# Fitting a minibinder to an archaeal Mrr domain

The target is a type IV restriction endonuclease Mrr domain-containing protein from a Candidatus Bathyarchaeota archaeon: MSIRRSRTQPYEKGRGFEYKVKRHLEGVGYTVFRSGGSRGPADLVAIKRDEVLLIQCRLHGYLNPKRRERLRVLAGNLGARAILAYREGRRLTLEVIWGGGGGGGR

The starting binder is a 63-residue miniprotein: SLRRGLFFAILMFENGDEDLKKIREEAKEFWEKNKNVSDEEFEKRLVKFAKEIDKKYFGEDDQ

A model of the two together, with the target as the first chain:
């Protein structure tokens, strides 16, 4: 996929993985907002008609247990899904931490 | 729901940088103005709002 960067800034390049996750989710129909801070409970909020995703983006796939639980609890309270997005080799992986698609079972 | 999702996105913008604080205020205004429209109309307006935010604050072109 070719990327056009007509208004590139240095720290936008440093945030490339989060941007890649955002673009991927937009490509499958989500409206995506960035939280903008490392202190927030999620890096991205992705919204569809009947679905809210709370996403932490971690390039190397590690989210410490306290932050993982915080995201899970927040998602449960909101009726949202908690997602850890990471790169595994060259592949973007979206791991569901909480709120899988079973519906009836939670 | 789309409304609840946006409300929590607004709360998460609380600790963002200066541009994201501006985004938070715009999202709150959007939410207040549109909280009583139908779900279908809210979704249509939310998609447009998100594109405007991307363009205004992140300089992103649609692809």
């Amino acid at each position: 996929m070719s990327i056009r960067r007509s208004r590139t800034q240095p720290y936008e390049k440093g945030r490339g993985f989060e941007y890649k996750v955002k673009r991927h989710l937009e490509g499958v129909g989500y409206t995506v907002f960035r939280s903008g801070g490392s202190r927030g409970p999620a890096d991205l909020v992705a919204i569809k008609r009947d679905e809210v995703l709370l996403i932490q983006c971690r390039l190397h796939g590690y989210l410490n247990p306290k932050r993982r639980e915080r995201l899970r609890v927040l998602a449960g309270n909101l009726g949202a899904r908690a997602i850890l997005a990471y790169r595994e080799g060259r592949r973007l992986t979206l791991e569901v931490i909480w709120g899988g698609g079973g519906g009836g079972g939670r | 729901s789309l409304r609840r999702g946006l409300f929590f996105a607004i709360l998460m913008f609380e600790n963002g940088d200066e541009d994201l604080k501006k985004i938070r205020e715009e999202a709150k205004e959007f939410w207040e103005k549109n909280k009583n429209v139908s779900d279908e109309e809210f979704e249509k307006r939310l998609v447009k709002f998100a594109k405007e935010i991307d363009k205004k604050y992140f300089g992103e072109d649609d692809q």

The target site centers on strands carrying Thr31, Phe33, Val45, Ile47 and Val52. Around them lie loops containing Gly29, Ser35, Arg49, Asp50 and Gly79, and helices presenting Tyr19, Lys22, Glu26 and Leu78.

Every structure and binding effect here is computed, not measured. Each candidate is compared with the template, the best design so far. The first template is the starting binder, which has no reliably modelled position on the target.

## The binder's loops and helices

Is the Q63E candidate worth pursuing for binding?

Result: Not for binding, which is predicted to stay about the same. The substitution adds negative charge to the binder's last residue, but neither version docks convincingly. The template stays.

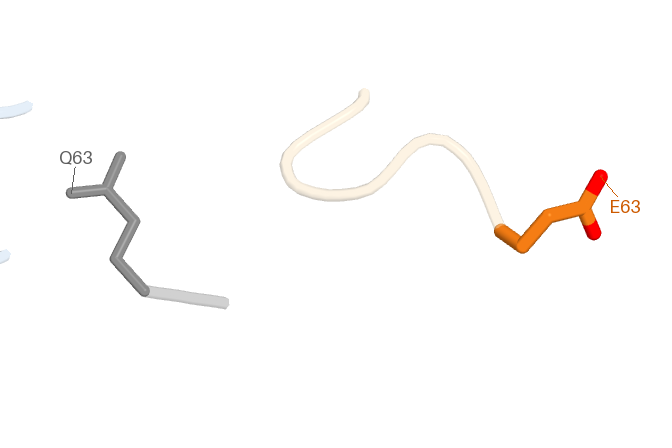
Q63E, with the old binder laid onto the new pose, shows the old side chain in gray and the new in orange; target residues, blue in these close-ups, are too distant to appear. Only one of the repeated predictions is pictured each time, with dashes for its possible hydrogen bonds; the text counts only contacts that most of the models share.

Should I expect G16L to boost binding?

Result: No, expect a decline. Leucine replaces a binder loop glycine and may restrict the turn, though without a reliable complex, contacts cannot explain the loss.

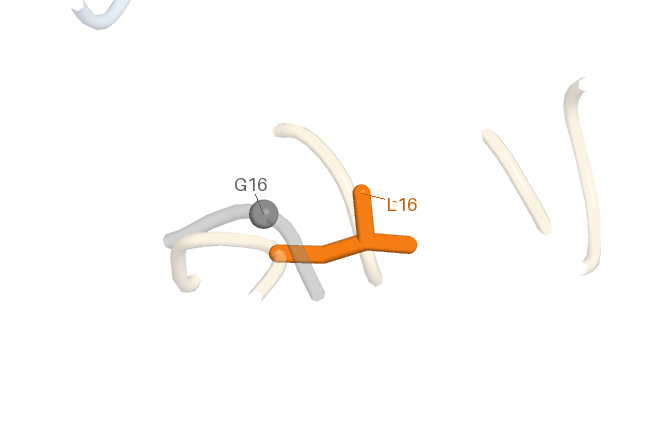
G16L, with the old binder laid onto the new pose and no target residue in range.

Do A9V and L46A together weaken binding?

Result: Yes, the prediction is weaker. The binder gains bulk in helix 1 and loses some in helix 3. Its placement remains uncertain, and neither substitution can be singled out.

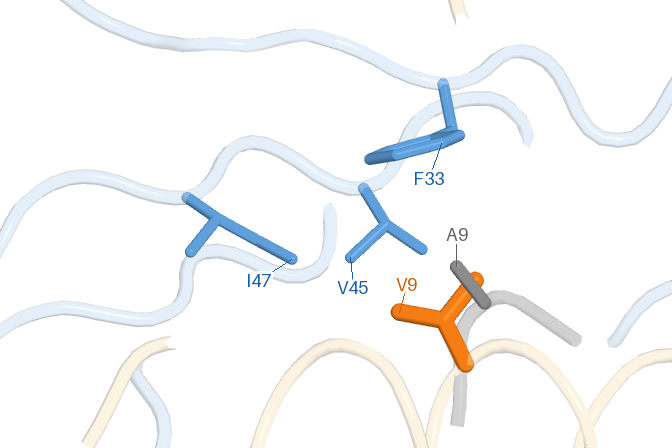
A9V beside target Phe33, Val45 and Ile47.

Is the E43K and Q63L candidate worth synthesizing for tighter binding?

Result: No, it is expected to bind worse. The pair reverses a charge in helix 3 and makes the binder's tail more hydrophobic. Again, there is no trustworthy interface to interpret.

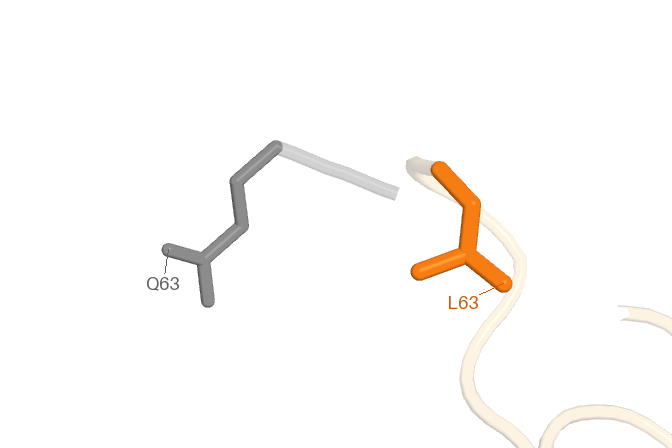
Q63L, with the old binder laid onto the new pose and no target residue nearby.

## The target's strands and their edges

After L2P and M12L, how well does the binder bind?

Result: Better than before, by prediction. The binder now settles into a defined position. In helix 1, its Leu12 rests against target Pro41 and Val45, while Pro2 grazes target Ile47, Arg49 and Asp50.

Leucine is less flexible than methionine and may suit this nonpolar patch, while proline is often comfortable at the start of a helix. Either could be responsible, and both enter the template.

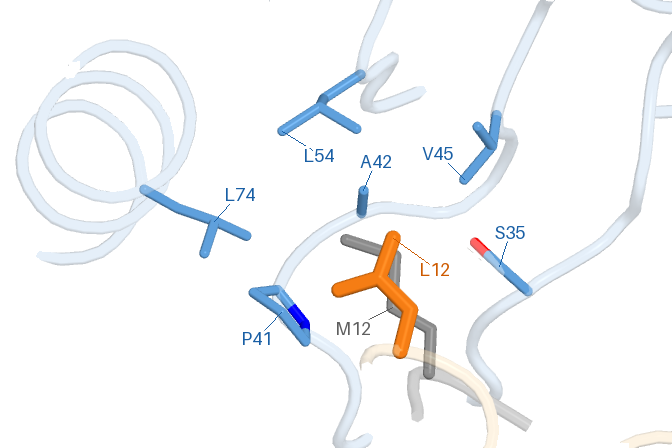
M12L among target Ser35, Pro41, Ala42, Val45, Leu54 and Leu74.

Is the V47K candidate worth pursuing for binding?

Result: Yes, it is predicted to bind far better. Val47, in the binder's helix 3, only brushed target Thr31. Lys47 hydrogen bonds to that threonine and to the backbone of target Gly29. A long side chain with a donor at its tip seems to reach polar groups that valine cannot use. This becomes the template.

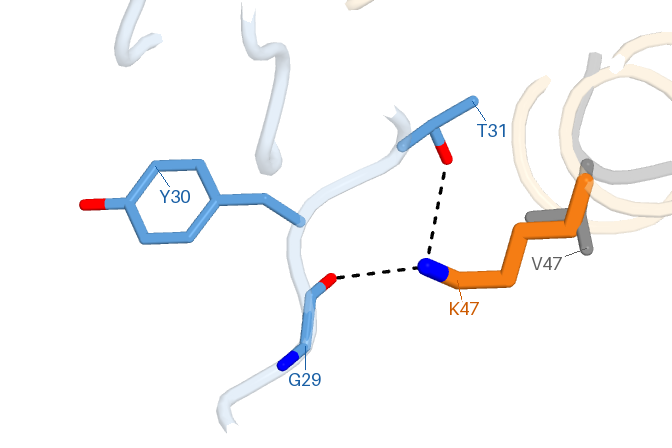
V47K beside target Gly29, Tyr30 and Thr31.

Should I expect F8I to boost binding?

Result: Yes, a large boost is predicted. Binder Ile8 lies against target Val52 and Leu78, just as Phe8 did. One turn away, binder Arg4 gains a hydrogen bond to the backbone of target Gly79. The smaller, branched side chain may fit this aliphatic patch more snugly and let helix 1 seat better. Ile8 is carried forward.

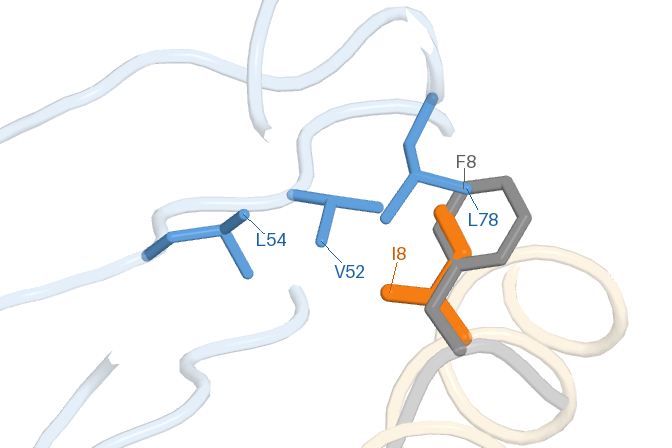
F8I against target Val52, Leu54 and Leu78.

## The surface around target Phe33 and Ile47

Does L46H make the binder weaker?

Result: Yes, far weaker in the model. Leu46, in the binder's helix 3, nestles against target Thr31, Phe33 and Ile47. With histidine, the binder no longer docks reliably. A polar ring is probably a poor match for this largely greasy surface.

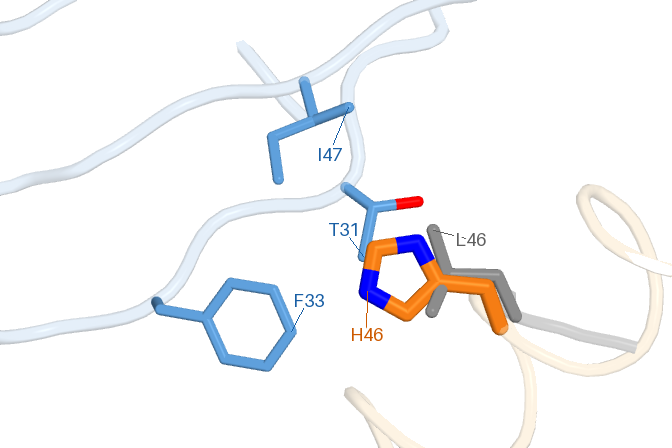
L46H near target Thr31, Phe33 and Ile47.

Is the L46W candidate worth synthesizing for tighter binding?

Result: No, it is expected to bind much worse. Tryptophan is hydrophobic, yet it too leaves the binder without a dependable position. Taken with histidine, this suggests the space suits leucine's size and shape better than a rigid ring. The template keeps Leu46.

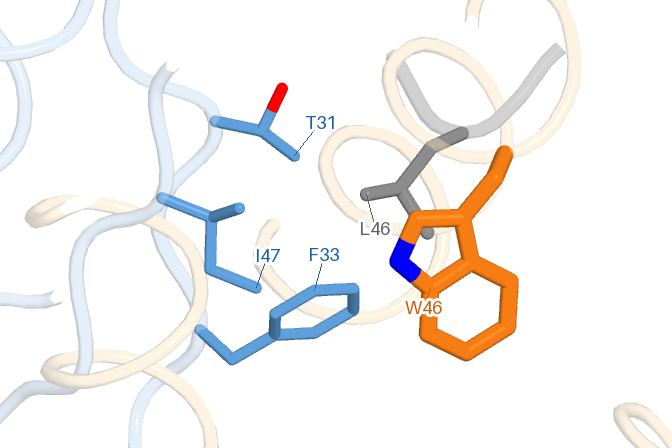
L46W, laid onto the earlier design's pose, with target Thr31, Phe33 and Ile47.

## Along the binder's helix 1

After A9P and F13Y, how well does the binder bind?

Result: Much less well, by prediction. Binder Ala9 sat against target Val45, whereas Pro9 makes no lasting contact. Binder residue 13 leaves target Phe33 and Ser35 for Pro41 and Leu74.

As the binder shifts, its Glu43 gains a salt bridge with target Arg49, but Ser1 loses its hydrogen bond to target Asp50, and Arg4 loses those to the Asp50 and Leu78 backbones. A mid-helix proline is a plausible cause, though the tyrosine may contribute.

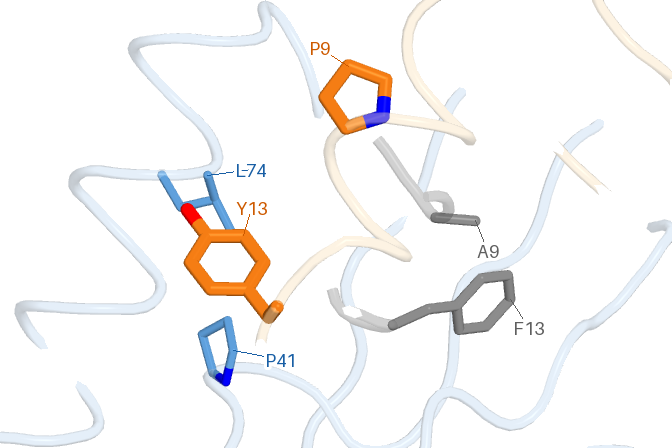
F13Y and A9P, with the old binder laid onto the new pose, and target Pro41 and Leu74.

Is the G5H candidate worth pursuing for binding?

Result: No, it is predicted to bind far worse. Binder Gly5 lightly touched target Val45, Ile47 and Val52. His5 contacts target Asp50, Glu51 and Val52 and hydrogen bonds to the Arg49 backbone. However, the binder moves, and its Arg4 lets go of the target backbone at Asp50, Leu78 and Gly79. Glycine's lack of a side chain may be what lets the helix lie close.

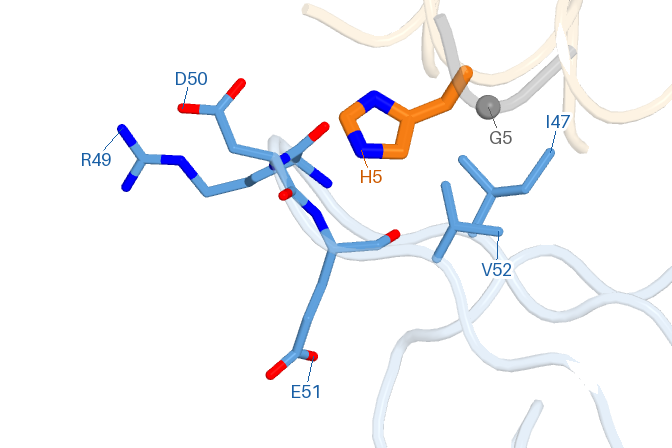
G5H with target Ile47, Arg49, Asp50, Glu51 and Val52.

Should I expect S1Y and F13E to boost binding?

Result: No, expect a steep decline. Binder Phe13 lay against target Phe33 and Ser35, while Glu13 only skims Arg34 and Ser35. The backbone hydrogen bond from binder residue 1 moves from target Asp50 to Arg49.

The shifted binder also loses contacts from its Arg4 to target Leu78, Leu20 to target Ser35, and Glu60 to target Lys22. Trading aromatic packing for a charge is a likely cost, but S1Y may share the blame.

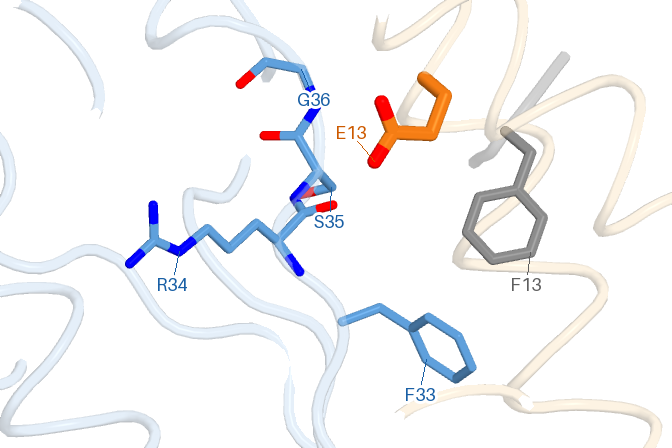
F13E near target Phe33, Arg34, Ser35 and Gly36.

## Polar contacts around the hydrophobic center

Do K47Y and E60I together weaken binding?

Result: No, predicted binding is about the same. Binder Tyr47 gives up the hydrogen bonds to target Gly29 and Thr31 and leans on Glu26. Ile60, in the binder's tail, stays against target Tyr19 but lacks glutamate's salt bridges to Lys22 and Arg34.

Meanwhile, binder Lys51 pairs with target Glu26, although it also approaches the like-charged Lys22. The new contacts may offset the lost ones. The template is unchanged.

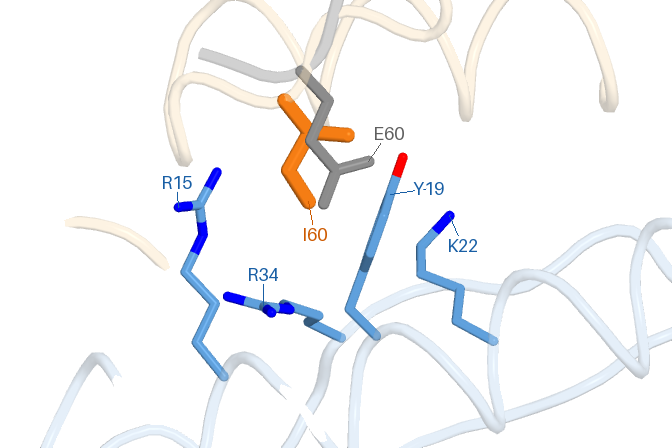
E60I with target Arg15, Tyr19, Lys22 and Arg34.

Is the A9W and K47T candidate worth synthesizing for tighter binding?

Result: No, it is expected to bind worse. Binder Trp9 keeps target Val45, adds Phe33 and hydrogen bonds to the Arg34 backbone. But binder Leu6 loses target Phe33, and Leu12 loses target Ser35 and Val45, suggesting that the big ring crowds out its neighbors. The shorter binder Thr47 still bonds to target Thr31 but misses Gly29. Either substitution could account for the drop.

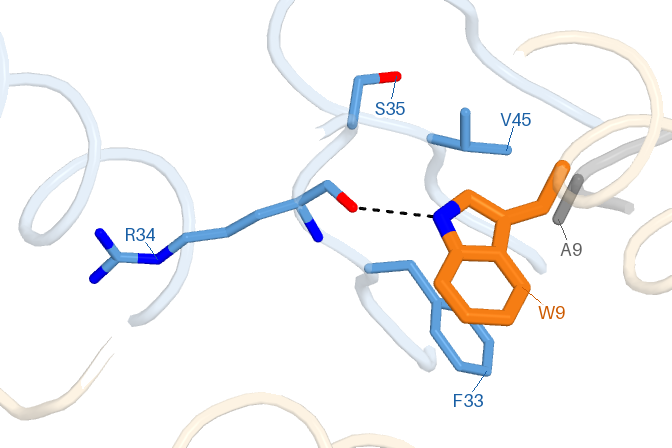
A9W among target Phe33, Arg34, Ser35 and Val45.

After R4Q, how well does the binder bind?

Result: Less well, according to the model. Binder Arg4 hydrogen bonds to the backbone of target Asp50, Leu78 and Gly79, whereas Gln4 holds no persistent contact. New packing between binder Glu43 and target Arg49 does not make up the difference. Arginine's reach and broad, donor-rich tip probably bridge these carbonyls in a way glutamine cannot.

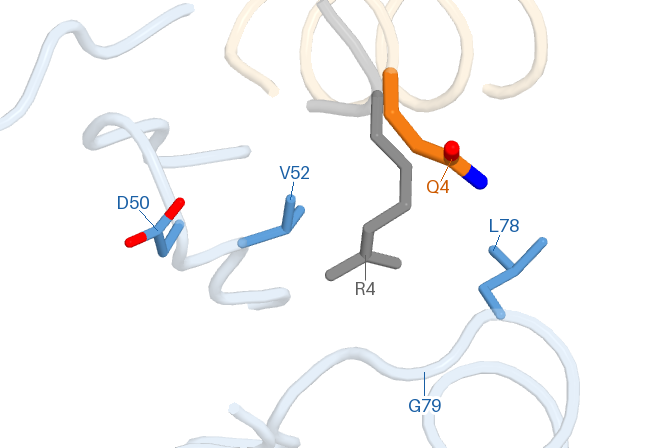
R4Q near target Asp50, Val52, Leu78 and Gly79.

Is the E60Y candidate worth pursuing for binding?

Result: Not for binding, which is predicted to hold roughly steady. Binder Tyr60 exchanges the salt bridges to target Lys22 and Arg34 for packing against Gly14, Tyr19 and Lys22. This edge appears to accept either charge pairing or nonpolar contact. The template keeps Glu60.

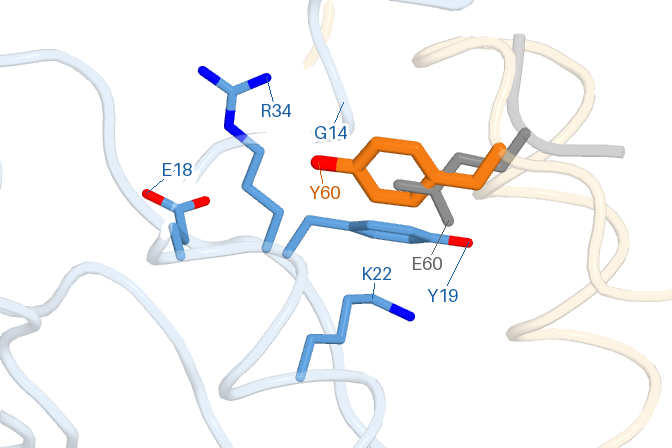
E60Y with target Gly14, Glu18, Tyr19, Lys22 and Arg34.

## What this target wants

The best design carries L2P, F8I, M12L and V47K: SPRRGLFIAILLFENGDEDLKKIREEAKEFWEKNKNVSDEEFEKRLKKFAKEIDKKYFGEDDQ

It is predicted to bind far better than the start, with a confidently modelled interface.

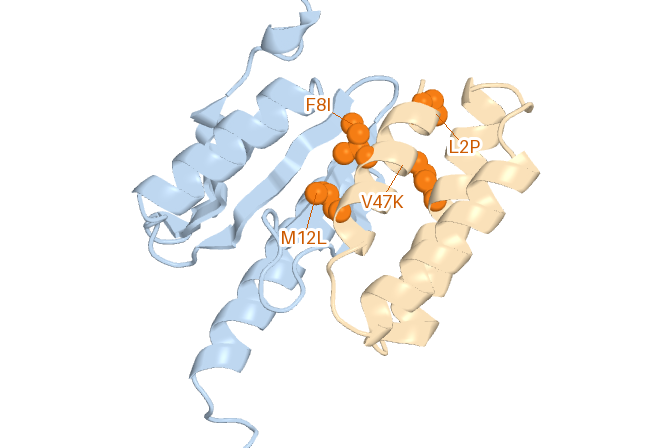
The final complex, with the target in pale blue, the binder in pale orange and side chains that differ from the start as orange spheres.

The predictions favor a close-fitting hydrophobic center. Binder Ile8 suits target Val52 and Leu78, Leu12 meets target Ser35 and Val45, and Leu46 covers target Thr31, Phe33 and Ile47. Binder Leu6, Phe13, Phe49 and Ala50 also gather around target Phe33. Small residues look preferable at binder positions 5 and 9, though position 9 changed only alongside other substitutions.

At the edges, the predictions favor long hydrogen-bond donors: binder Arg4 for the target backbone at Asp50, Leu78 and Gly79, and binder Lys47 for target Gly29 and Thr31. Lys47 clearly beats valine, though a tyrosine there holds level when paired with E60I. Binder position 60 appears tolerant.

The predictions argue against rings at binder position 46, bulk at 5 and glutamine at 4 and, less conclusively, against proline at 9 or a negative charge at 13. Throughout, they favor keeping the existing fit over adding a contact that displaces its neighbors.